An antibody Fv against an LprI-like protein

An arginine on a helix of the target sits where the two antibody chains meet, with the third hypervariable loop (CDR) of each reaching toward it. The target is a lysozyme inhibitor LprI-like N-terminal domain-containing protein from Gammaproteobacteria. All structures and binding outcomes here are computed, and none is measured.

Target sequence: MNFMTKTTLALLATSGLAAALISPLANAAHPSFDCAKATHEAEQLICKDAELAELDQRLAELYATLMKHTPASQQGALKTEQRGWVKGRNDCWKSDDQRGCIKAEYRSRIKELKDR

Starting Fv: VH: EVQLVESGPALVKPTQTLTLTCSFSGFSLSTSNTVISWIRQPPGKALEWLALIIDIRGKDYITYSSSLKTRLTISKDTSKSQVVLTMTNMDPVDTATYYCAREDTSLPGGALGLDLWGRGTLVTVSS VL: QPVLTQPPSASGTPGQRVTISCSGSSSNIGDYEISWYQQVPGTAPKLLIYGDNNRPSGVPDRFSGSKSATSASLAISGLQSEDEADYYCAATPKDSLDGAVFGGGTKLTVL

Modelled complex:
Amino acid sequence: MNFMTKTTLALLATSGLAAALISPLANAAHPSFDCAKATHEAEQLICKDAELAELDQRLAELYATLMKHTPASQQGALKTEQRGWVKGRNDCWKSDDQRGCIKAEYRSRIKELKDR
Amino acid sequence: EVQLVESGPALVKPTQTLTLTCSFSGFSLSTSNTVISWIRQPPGKALEWLALIIDIRGKDYITYSSSLKTRLTISKDTSKSQVVLTMTNMDPVDTATYYCAREDTSLPGGALGLDLWGRGTLVTVSS
Amino acid sequence: QPVLTQPPSASGTPGQRVTISCSGSSSNIGDYEISWYQQVPGTAPKLLIYGDNNRPSGVPDRFSGSKSATSASLAISGLQSEDEADYYCAATPKDSLDGAVFGGGTKLTVL
């Protein structure tokens, strides 16, 4: 009776399981904000969801680009508008479908900022 | 001239609801992305932020102090250039000067600060 | 939210430089913008410093602000008798619509 199948095969195929954890994909799609400091329910959901984190990255890049091209005298209005949008996104905790609400907020905001 | 003026009762009994009005002039809440905050200061003590409201493109965004949120309601009346704060179940520890203040969105680089304050209104809570 | 600790009092003589500290508790304040307010007794607070180190129009350049990862400082050079007031720091989140957190305040006496 050969116990080699327990140790050898587990090391080959099921250790390749670590690659199946797909941690690289989750790590590659983190949001622009520090998840260790995220205390809001909506932010915690964004941190755990690769699609939402990716949408956050896209919005953050678009916002940063828009800010750079906004005259200094108008940057305050844009910044406050974005702070308001973040509040609205986080209010999605009140929705029956929090994830769907957050996703819709990101898609709508990305479209809005692109049209500027 | 740009101004904020607080108004409301000087004396409130315990358990009553306080209603304070911030009347502003010289700017429009609905067209300026301006944040209006309420802050209070008990006699001889520190400033404490209570609530804020902003109107962005016709939608109101509101945040309350986490410790007081069950007692606070903030709203606006754009036609009257007013922001209203209500605070339920008043207690003697709520005796304070109540201020409204503006966060100016025109500060360079979008920097943050409460650039305009009302003169404050003292509210005393006693039986 | 950070807890902002200020010394309860500070003092100086006319012409001196005084600094007032504003320390974050165990929190990094880098995600916050720091502002400073002067409050003469019996009056409303007045903005002195915004965005960590900027002065609004009308505030003399002898007032200055600075910020590190865990603390902020207000410096007043060329101290004058009219600088006798209470001074508050406040931290406002850069990226959310949460309200400011105020320090406990510092009473500055001009000797």

Numbering runs sequentially along each chain, not by an antibody scheme. Binder residues are labelled heavy-chain or light-chain, and unlabelled residues belong to the target.

The arginine is Arg83. Its helix also presents small residues (Gly76, Ala77, Thr80, Gly84), basic Lys79 and Lys87, and acidic Glu81. Other helices contribute Lys37, Glu105 and Glu112. The starting Fv serves as the first lead, and each step is made on the current lead and compared with it.

Step 1. The heavy chain takes isoleucine in place of Asn33, arginine in place of Lys59 and isoleucine in place of Leu112. Heavy-chain Asn33 (CDR-H1) hydrogen-bonds to the Ala77 backbone, heavy-chain Lys59 (CDR-H2) has no lasting partner, and heavy-chain Leu112 (CDR-H3) rests against Arg83. The variant is expected to be a stronger binder and becomes the current lead. Heavy-chain Ile33 lies against Ala77 and Thr80, heavy-chain Arg59 forms a salt bridge with Glu105, and heavy-chain Ile112 stays on Arg83. Nonpolar cover for small residues and arginine's longer reach may both help, but their shares cannot be separated.

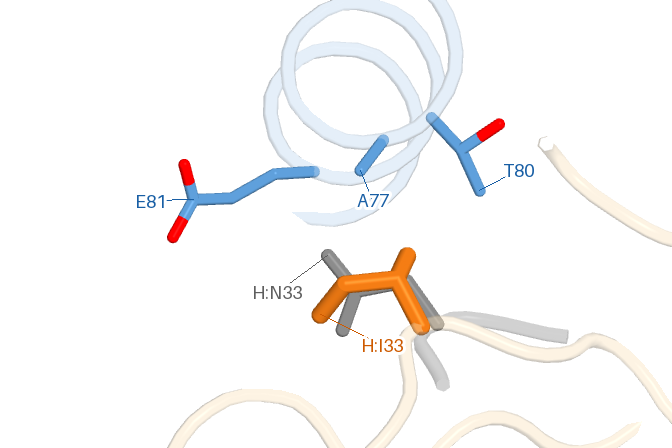
Isoleucine in place of heavy-chain Asn33 beside Ala77, Thr80 and Glu81, with the old side chain gray, the new one orange and target residues blue. The close-ups each come from a single predicted structure, whose polar contacts are dashed; the discussion ignores those that don't recur across predictions.

Step 2. CDR-L3 receives isoleucine in place of light-chain Ser96, whose backbone hydrogen-bonds to Arg83. A stronger binder is expected, and the substitution is carried forward. The isoleucine keeps that bond and settles against Val86 and Lys87. The backbones of light-chain Pro93, Lys94 and Leu97 now also bond to Arg83, although the leucine leaves Lys87. The branched hydrophobic side chain probably anchors the loop where its backbone can gather around the arginine.

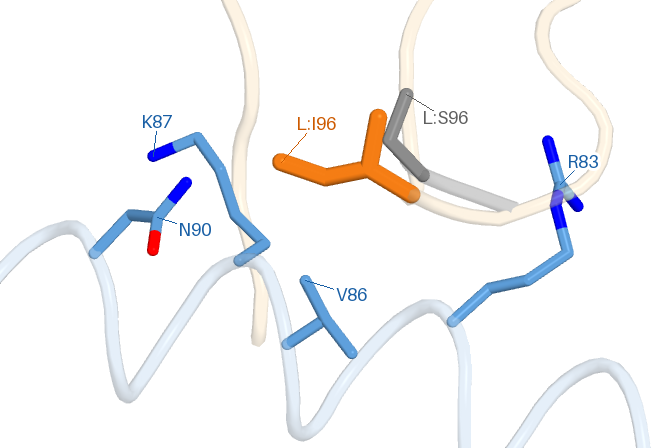
Isoleucine in place of light-chain Ser96, with Arg83, Val86, Lys87 and Asn90.

Step 3. The light chain takes glutamine in place of Pro93, glutamine in place of Lys94 and tyrosine in place of Leu97. Each original residue bonds to Arg83 through its backbone, and the leucine also lies on Arg83 and Gly84. This design is expected to be a much weaker binder, so the current lead stands. Those backbone bonds persist and the tyrosine contacts Thr80 and Arg83, but Arg83 loses its salt bridge to heavy-chain Glu103 and its bond to light-chain Ile96. Heavy-chain Arg57 also parts from Glu112. The bulky ring, or the loss of proline's rigidity, may disturb the fit.

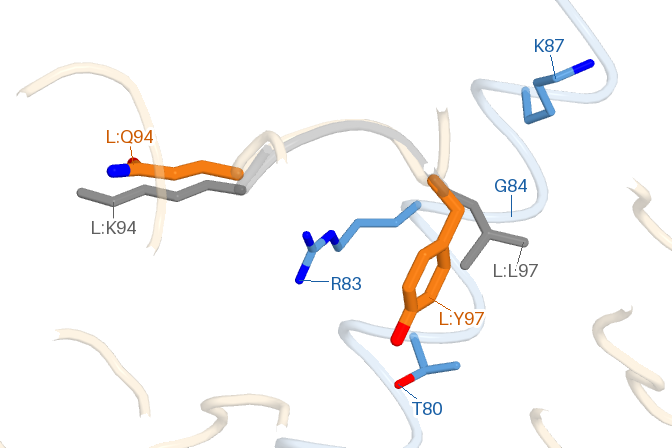
Tyrosine in place of light-chain Leu97 and glutamine in place of light-chain Lys94, with Thr80, Arg83, Gly84 and Lys87.

Step 4. The light chain takes threonine in place of Asp31, proline in place of Asp95 and proline in place of Leu97. Light-chain Asp31 (CDR-L1) forms a salt bridge with Lys37, light-chain Asp95 only grazes the target, and the leucine covers Arg83 and Gly84. The expectation is a far weaker binder, and the set is dropped. The salt bridge becomes a hydrogen bond, light-chain Pro97 meets Lys79 and Arg83, and the Fv shifts, separating heavy-chain Thr63 from Lys87. Proline restricts the backbone and lacks an amide hydrogen, which plausibly ill suits a loop that binds through its backbone.

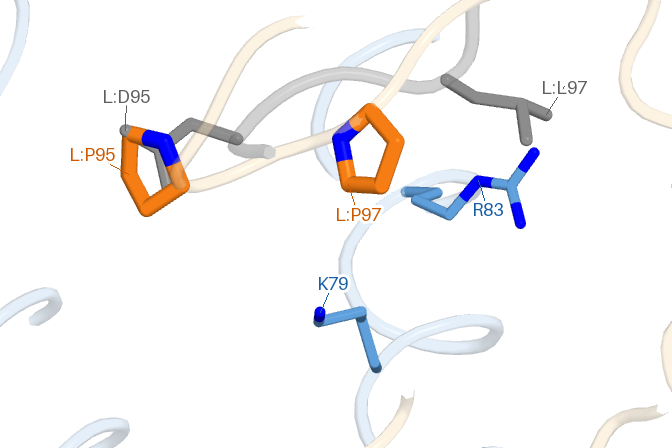
Proline in place of light-chain Leu97 and Asp95, near Lys79 and Arg83, with the old binder laid onto the new pose.

Step 5. CDR-H3 receives serine in place of heavy-chain Thr105, which touches Gly76, Ala77 and Thr80. Predicted binding is about the same, and the threonine stays. Serine retains only the Ala77 contact, suggesting that threonine's extra methyl group adds little.

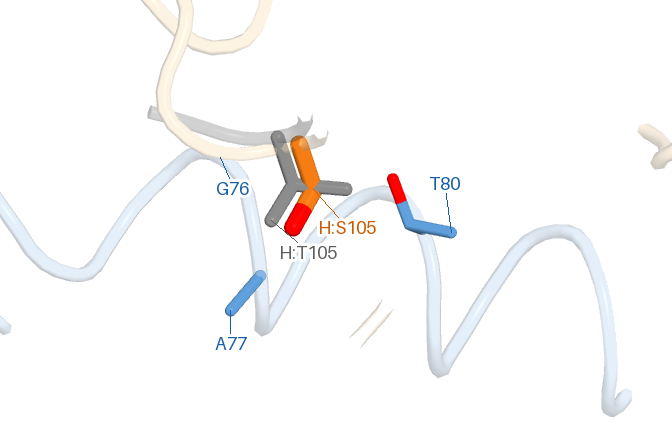
Serine in place of heavy-chain Thr105, with Gly76, Ala77 and Thr80.

Step 6. The substitution is arginine in place of light-chain Leu97, which sits on Arg83 and Gly84 and shares a backbone hydrogen bond with Arg83. The variant is expected to be a weaker binder and is set aside. The new arginine merely brushes Lys37, the Fv shifts, and the heavy-chain salt bridges to Glu105 and Glu112 break. A long cation is probably unwelcome beside Arg83. Together with the tyrosine and proline variants, this points to a spot that suits leucine's size and shape.

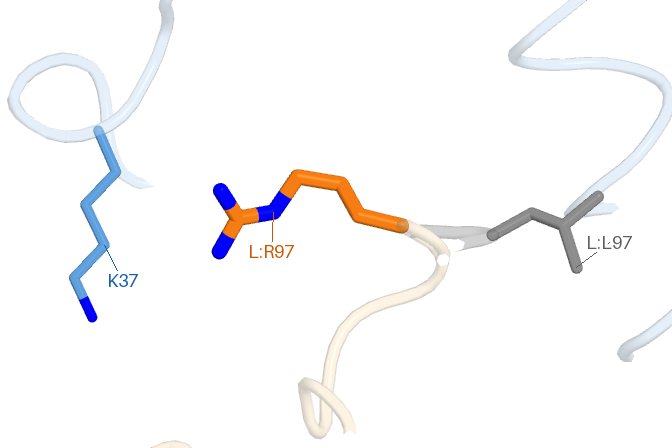
Arginine in place of light-chain Leu97, near Lys37, with the old binder laid onto the new pose.

Step 7. This step puts aspartate in place of light-chain Ile96, which contacts Val86 and Lys87 and bonds to Arg83 through its backbone. A weaker binder is expected, so the current lead keeps isoleucine. Aspartate holds on to Arg83 and Val86 but makes no salt bridge with Lys87, and the neighbouring backbone bonds gained in step 2 vanish. Hydrophobic bulk seems to seat this loop better than a complementary charge does.

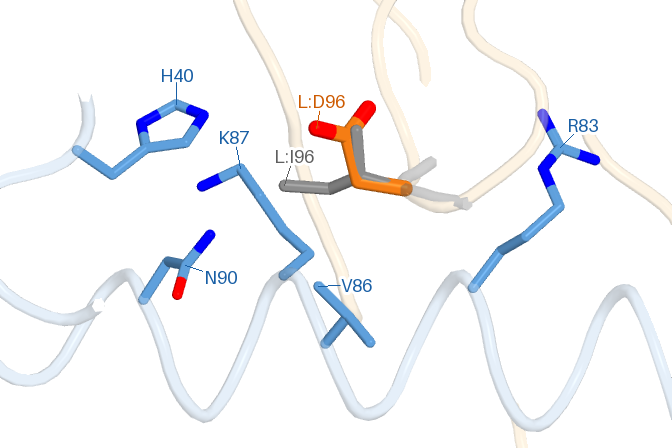
Aspartate in place of light-chain Ile96, with Arg83, Val86, Lys87 and Asn90.

Step 8. The substitutions are histidine in place of heavy-chain Ile56, methionine in place of heavy-chain Ile112 and valine in place of light-chain Glu33. The isoleucines, in CDR-H2 and CDR-H3, touch Glu81 and Arg83 respectively, and the CDR-L1 glutamate pairs with Lys79. The result is expected to be a much weaker binder and is discarded. Histidine hydrogen-bonds to Glu81 and methionine stays on Arg83, but valine finds no partner. Lys79 also loses its bond to the heavy-chain Gly110 backbone, and salt bridges from heavy-chain Arg57 to Glu81 and heavy-chain Glu103 to Arg83 disappear. The combined loss of polar contacts is the likely cause.

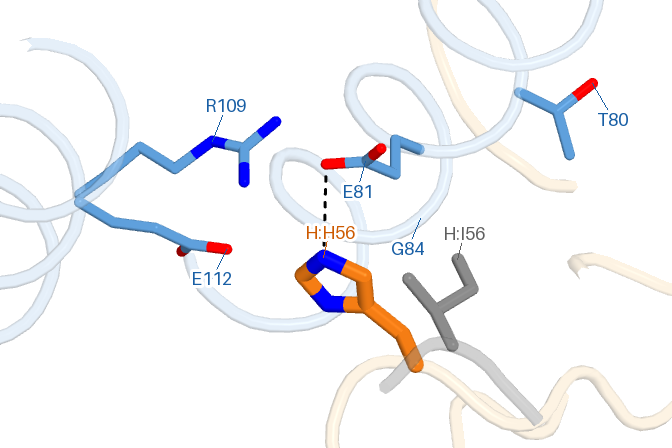
Histidine in place of heavy-chain Ile56, with Thr80, Glu81, Gly84 and Glu112.

Step 9. This step combines asparagine in place of heavy-chain Arg59, serine in place of heavy-chain Thr105 and serine in place of light-chain Ile96. The arginine pairs with Glu105, the threonine touches Gly76, Ala77 and Thr80, and the isoleucine lies on Val86 and Lys87. The design is expected to be a weaker binder, leaving the current lead unchanged. Asparagine falls short of Glu105, both serines cover less surface, and light-chain Pro93 and Lys94 release Arg83. Steps 2 and 5 implicate the light-chain serine more than the heavy-chain one, while the cost of the lost salt bridge is unresolved.

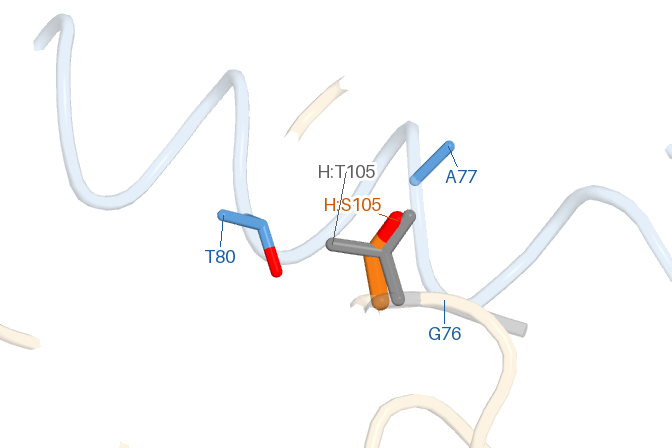
Serine in place of heavy-chain Thr105, beside Gly76, Ala77 and Thr80.

Step 10. The heavy chain takes leucine in place of Ile33, histidine in place of Arg57 and isoleucine in place of Tyr61. In the current lead, heavy-chain Ile33 touches Ala77, Thr80 and Glu81. In CDR-H2, the arginine pairs with Glu81 and Glu112 but lies near Arg116, and the tyrosine covers Gly84, Trp85 and Gly88. This variant is expected to be a stronger binder and takes over as the current lead. Histidine rests against Glu81 and hydrogen-bonds to it, leucine touches Ala77, and the new isoleucine meets Gly84 and Lys87. Heavy-chain Ile56 also reaches Gly84. Relief of repulsion from Arg116 and a closer fit around Gly84 may outweigh the lost salt bridges, though no substitution is tested alone.

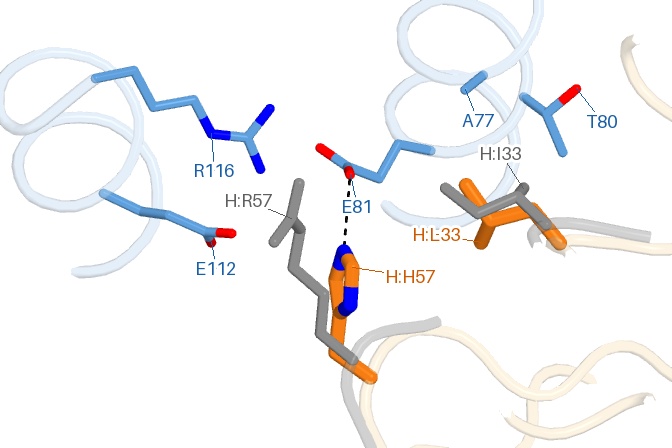
Histidine in place of heavy-chain Arg57 and leucine in place of heavy-chain Ile33, with Ala77, Glu81, Glu112 and Arg116.

Step 11. The substitutions are leucine in place of heavy-chain Ile54 (CDR-H2), aspartate in place of heavy-chain Glu103 (CDR-H3) and glutamate in place of light-chain Asp95. The old residues respectively graze Thr80, pair with Arg83, and skim Arg83 and Val86. Little change in binding is expected, and none is kept. Leucine sits more firmly on Thr80, the shorter aspartate loses Arg83, and the new glutamate stays marginal. Heavy-chain His57 also fits less closely against Glu81. Gains and losses may cancel, or each may be small.

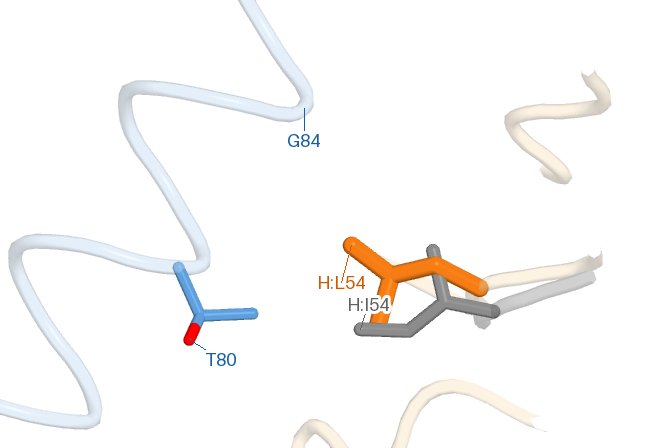
Leucine in place of heavy-chain Ile54, with Thr80 and Gly84.

Step 12. CDR-L3 receives phenylalanine in place of light-chain Thr92, which scarcely reaches Arg83. The variant is expected to be a comparable binder, and the current lead stands. The ring finds no stable contact with the target, which probably explains the lack of effect.

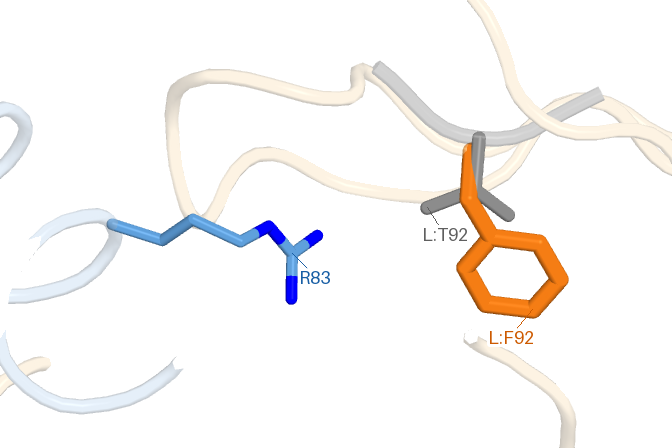
Phenylalanine in place of light-chain Thr92, with Arg83.

Step 13. This step combines asparagine in place of heavy-chain Ile61, arginine in place of heavy-chain Gly110 and leucine in place of light-chain Ile96. The first position touches Gly84 and Lys87, the CDR-H3 glycine bonds to Lys79 through its backbone, and the last engages Arg83, Val86 and Lys87. A far weaker binder is expected, and the set is rejected. The Fv docks differently, with asparagine on Ser108, leucine against the target's Arg107, Ile110, Lys111 and Lys114, and the new arginine unpartnered. A large cation near Lys79 could disfavor the original pose, but these contacts cannot identify the cause.

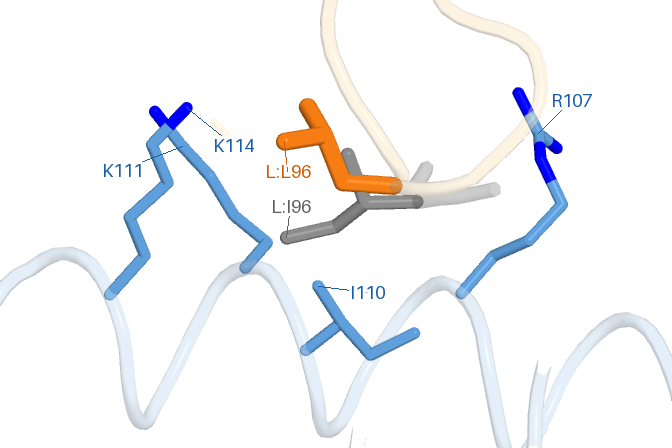
Leucine in place of light-chain Ile96, near the target's Arg107, Ile110, Lys111 and Lys114, with the old binder laid onto the new pose.

Step 14. The substitution is leucine in place of light-chain Asp95, which skims Arg83 and Val86. Expected binding is essentially unchanged, and aspartate is retained. Leucine makes the same glancing contact, so charge appears to matter little here.

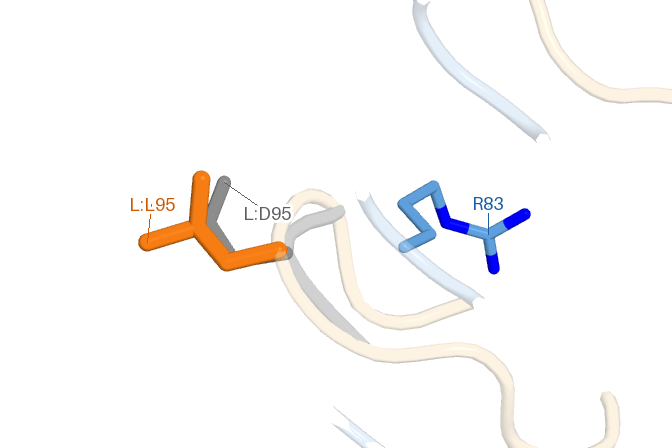
Leucine in place of light-chain Asp95, with Arg83.

The best design is the lead from step 10, expected to be a much stronger binder than the starting Fv, with a confidently predicted interface. It carries heavy-chain Leu33, His57, Arg59, Ile61 and Ile112, plus light-chain Ile96.

Final Fv: VH: EVQLVESGPALVKPTQTLTLTCSFSGFSLSTSLTVISWIRQPPGKALEWLALIIDIHGRDIITYSSSLKTRLTISKDTSKSQVVLTMTNMDPVDTATYYCAREDTSLPGGAIGLDLWGRGTLVTVSS VL: QPVLTQPPSASGTPGQRVTISCSGSSSNIGDYEISWYQQVPGTAPKLLIYGDNNRPSGVPDRFSGSKSATSASLAISGLQSEDEADYYCAATPKDILDGAVFGGGTKLTVL

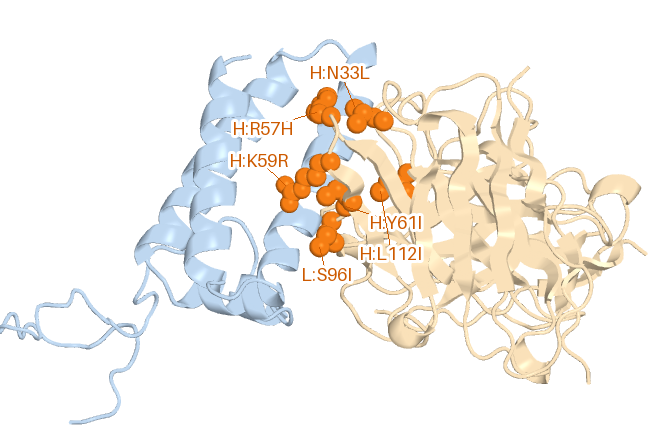
The final complex, with the target pale blue, the binder pale orange and side chains that differ from the start as orange spheres.

Against this target, the predictions favor a CDR-L3 backbone that hydrogen-bonds to Arg83, supported by aliphatic side chains: light-chain Ile96 on Val86 and Lys87, and light-chain Leu97 on Arg83 and Gly84. Single substitutions back both choices. Grouped substitutions suggest, less firmly, aliphatic residues at heavy-chain positions 33, 56, 61 and 112, heavy-chain His57 at Glu81, heavy-chain Arg59 at Glu105, heavy-chain Gly110 beside Lys79, and acidic light-chain residues 31 and 33 facing Lys37 and Lys79. Light-chain positions 92 and 95 and heavy-chain position 105 tolerate the single substitutions tried. The predictions disfavor serine or aspartate at light-chain position 96 and arginine at light-chain position 97, along with combinations that add proline or tyrosine to that loop or strip the polar partners from Lys79.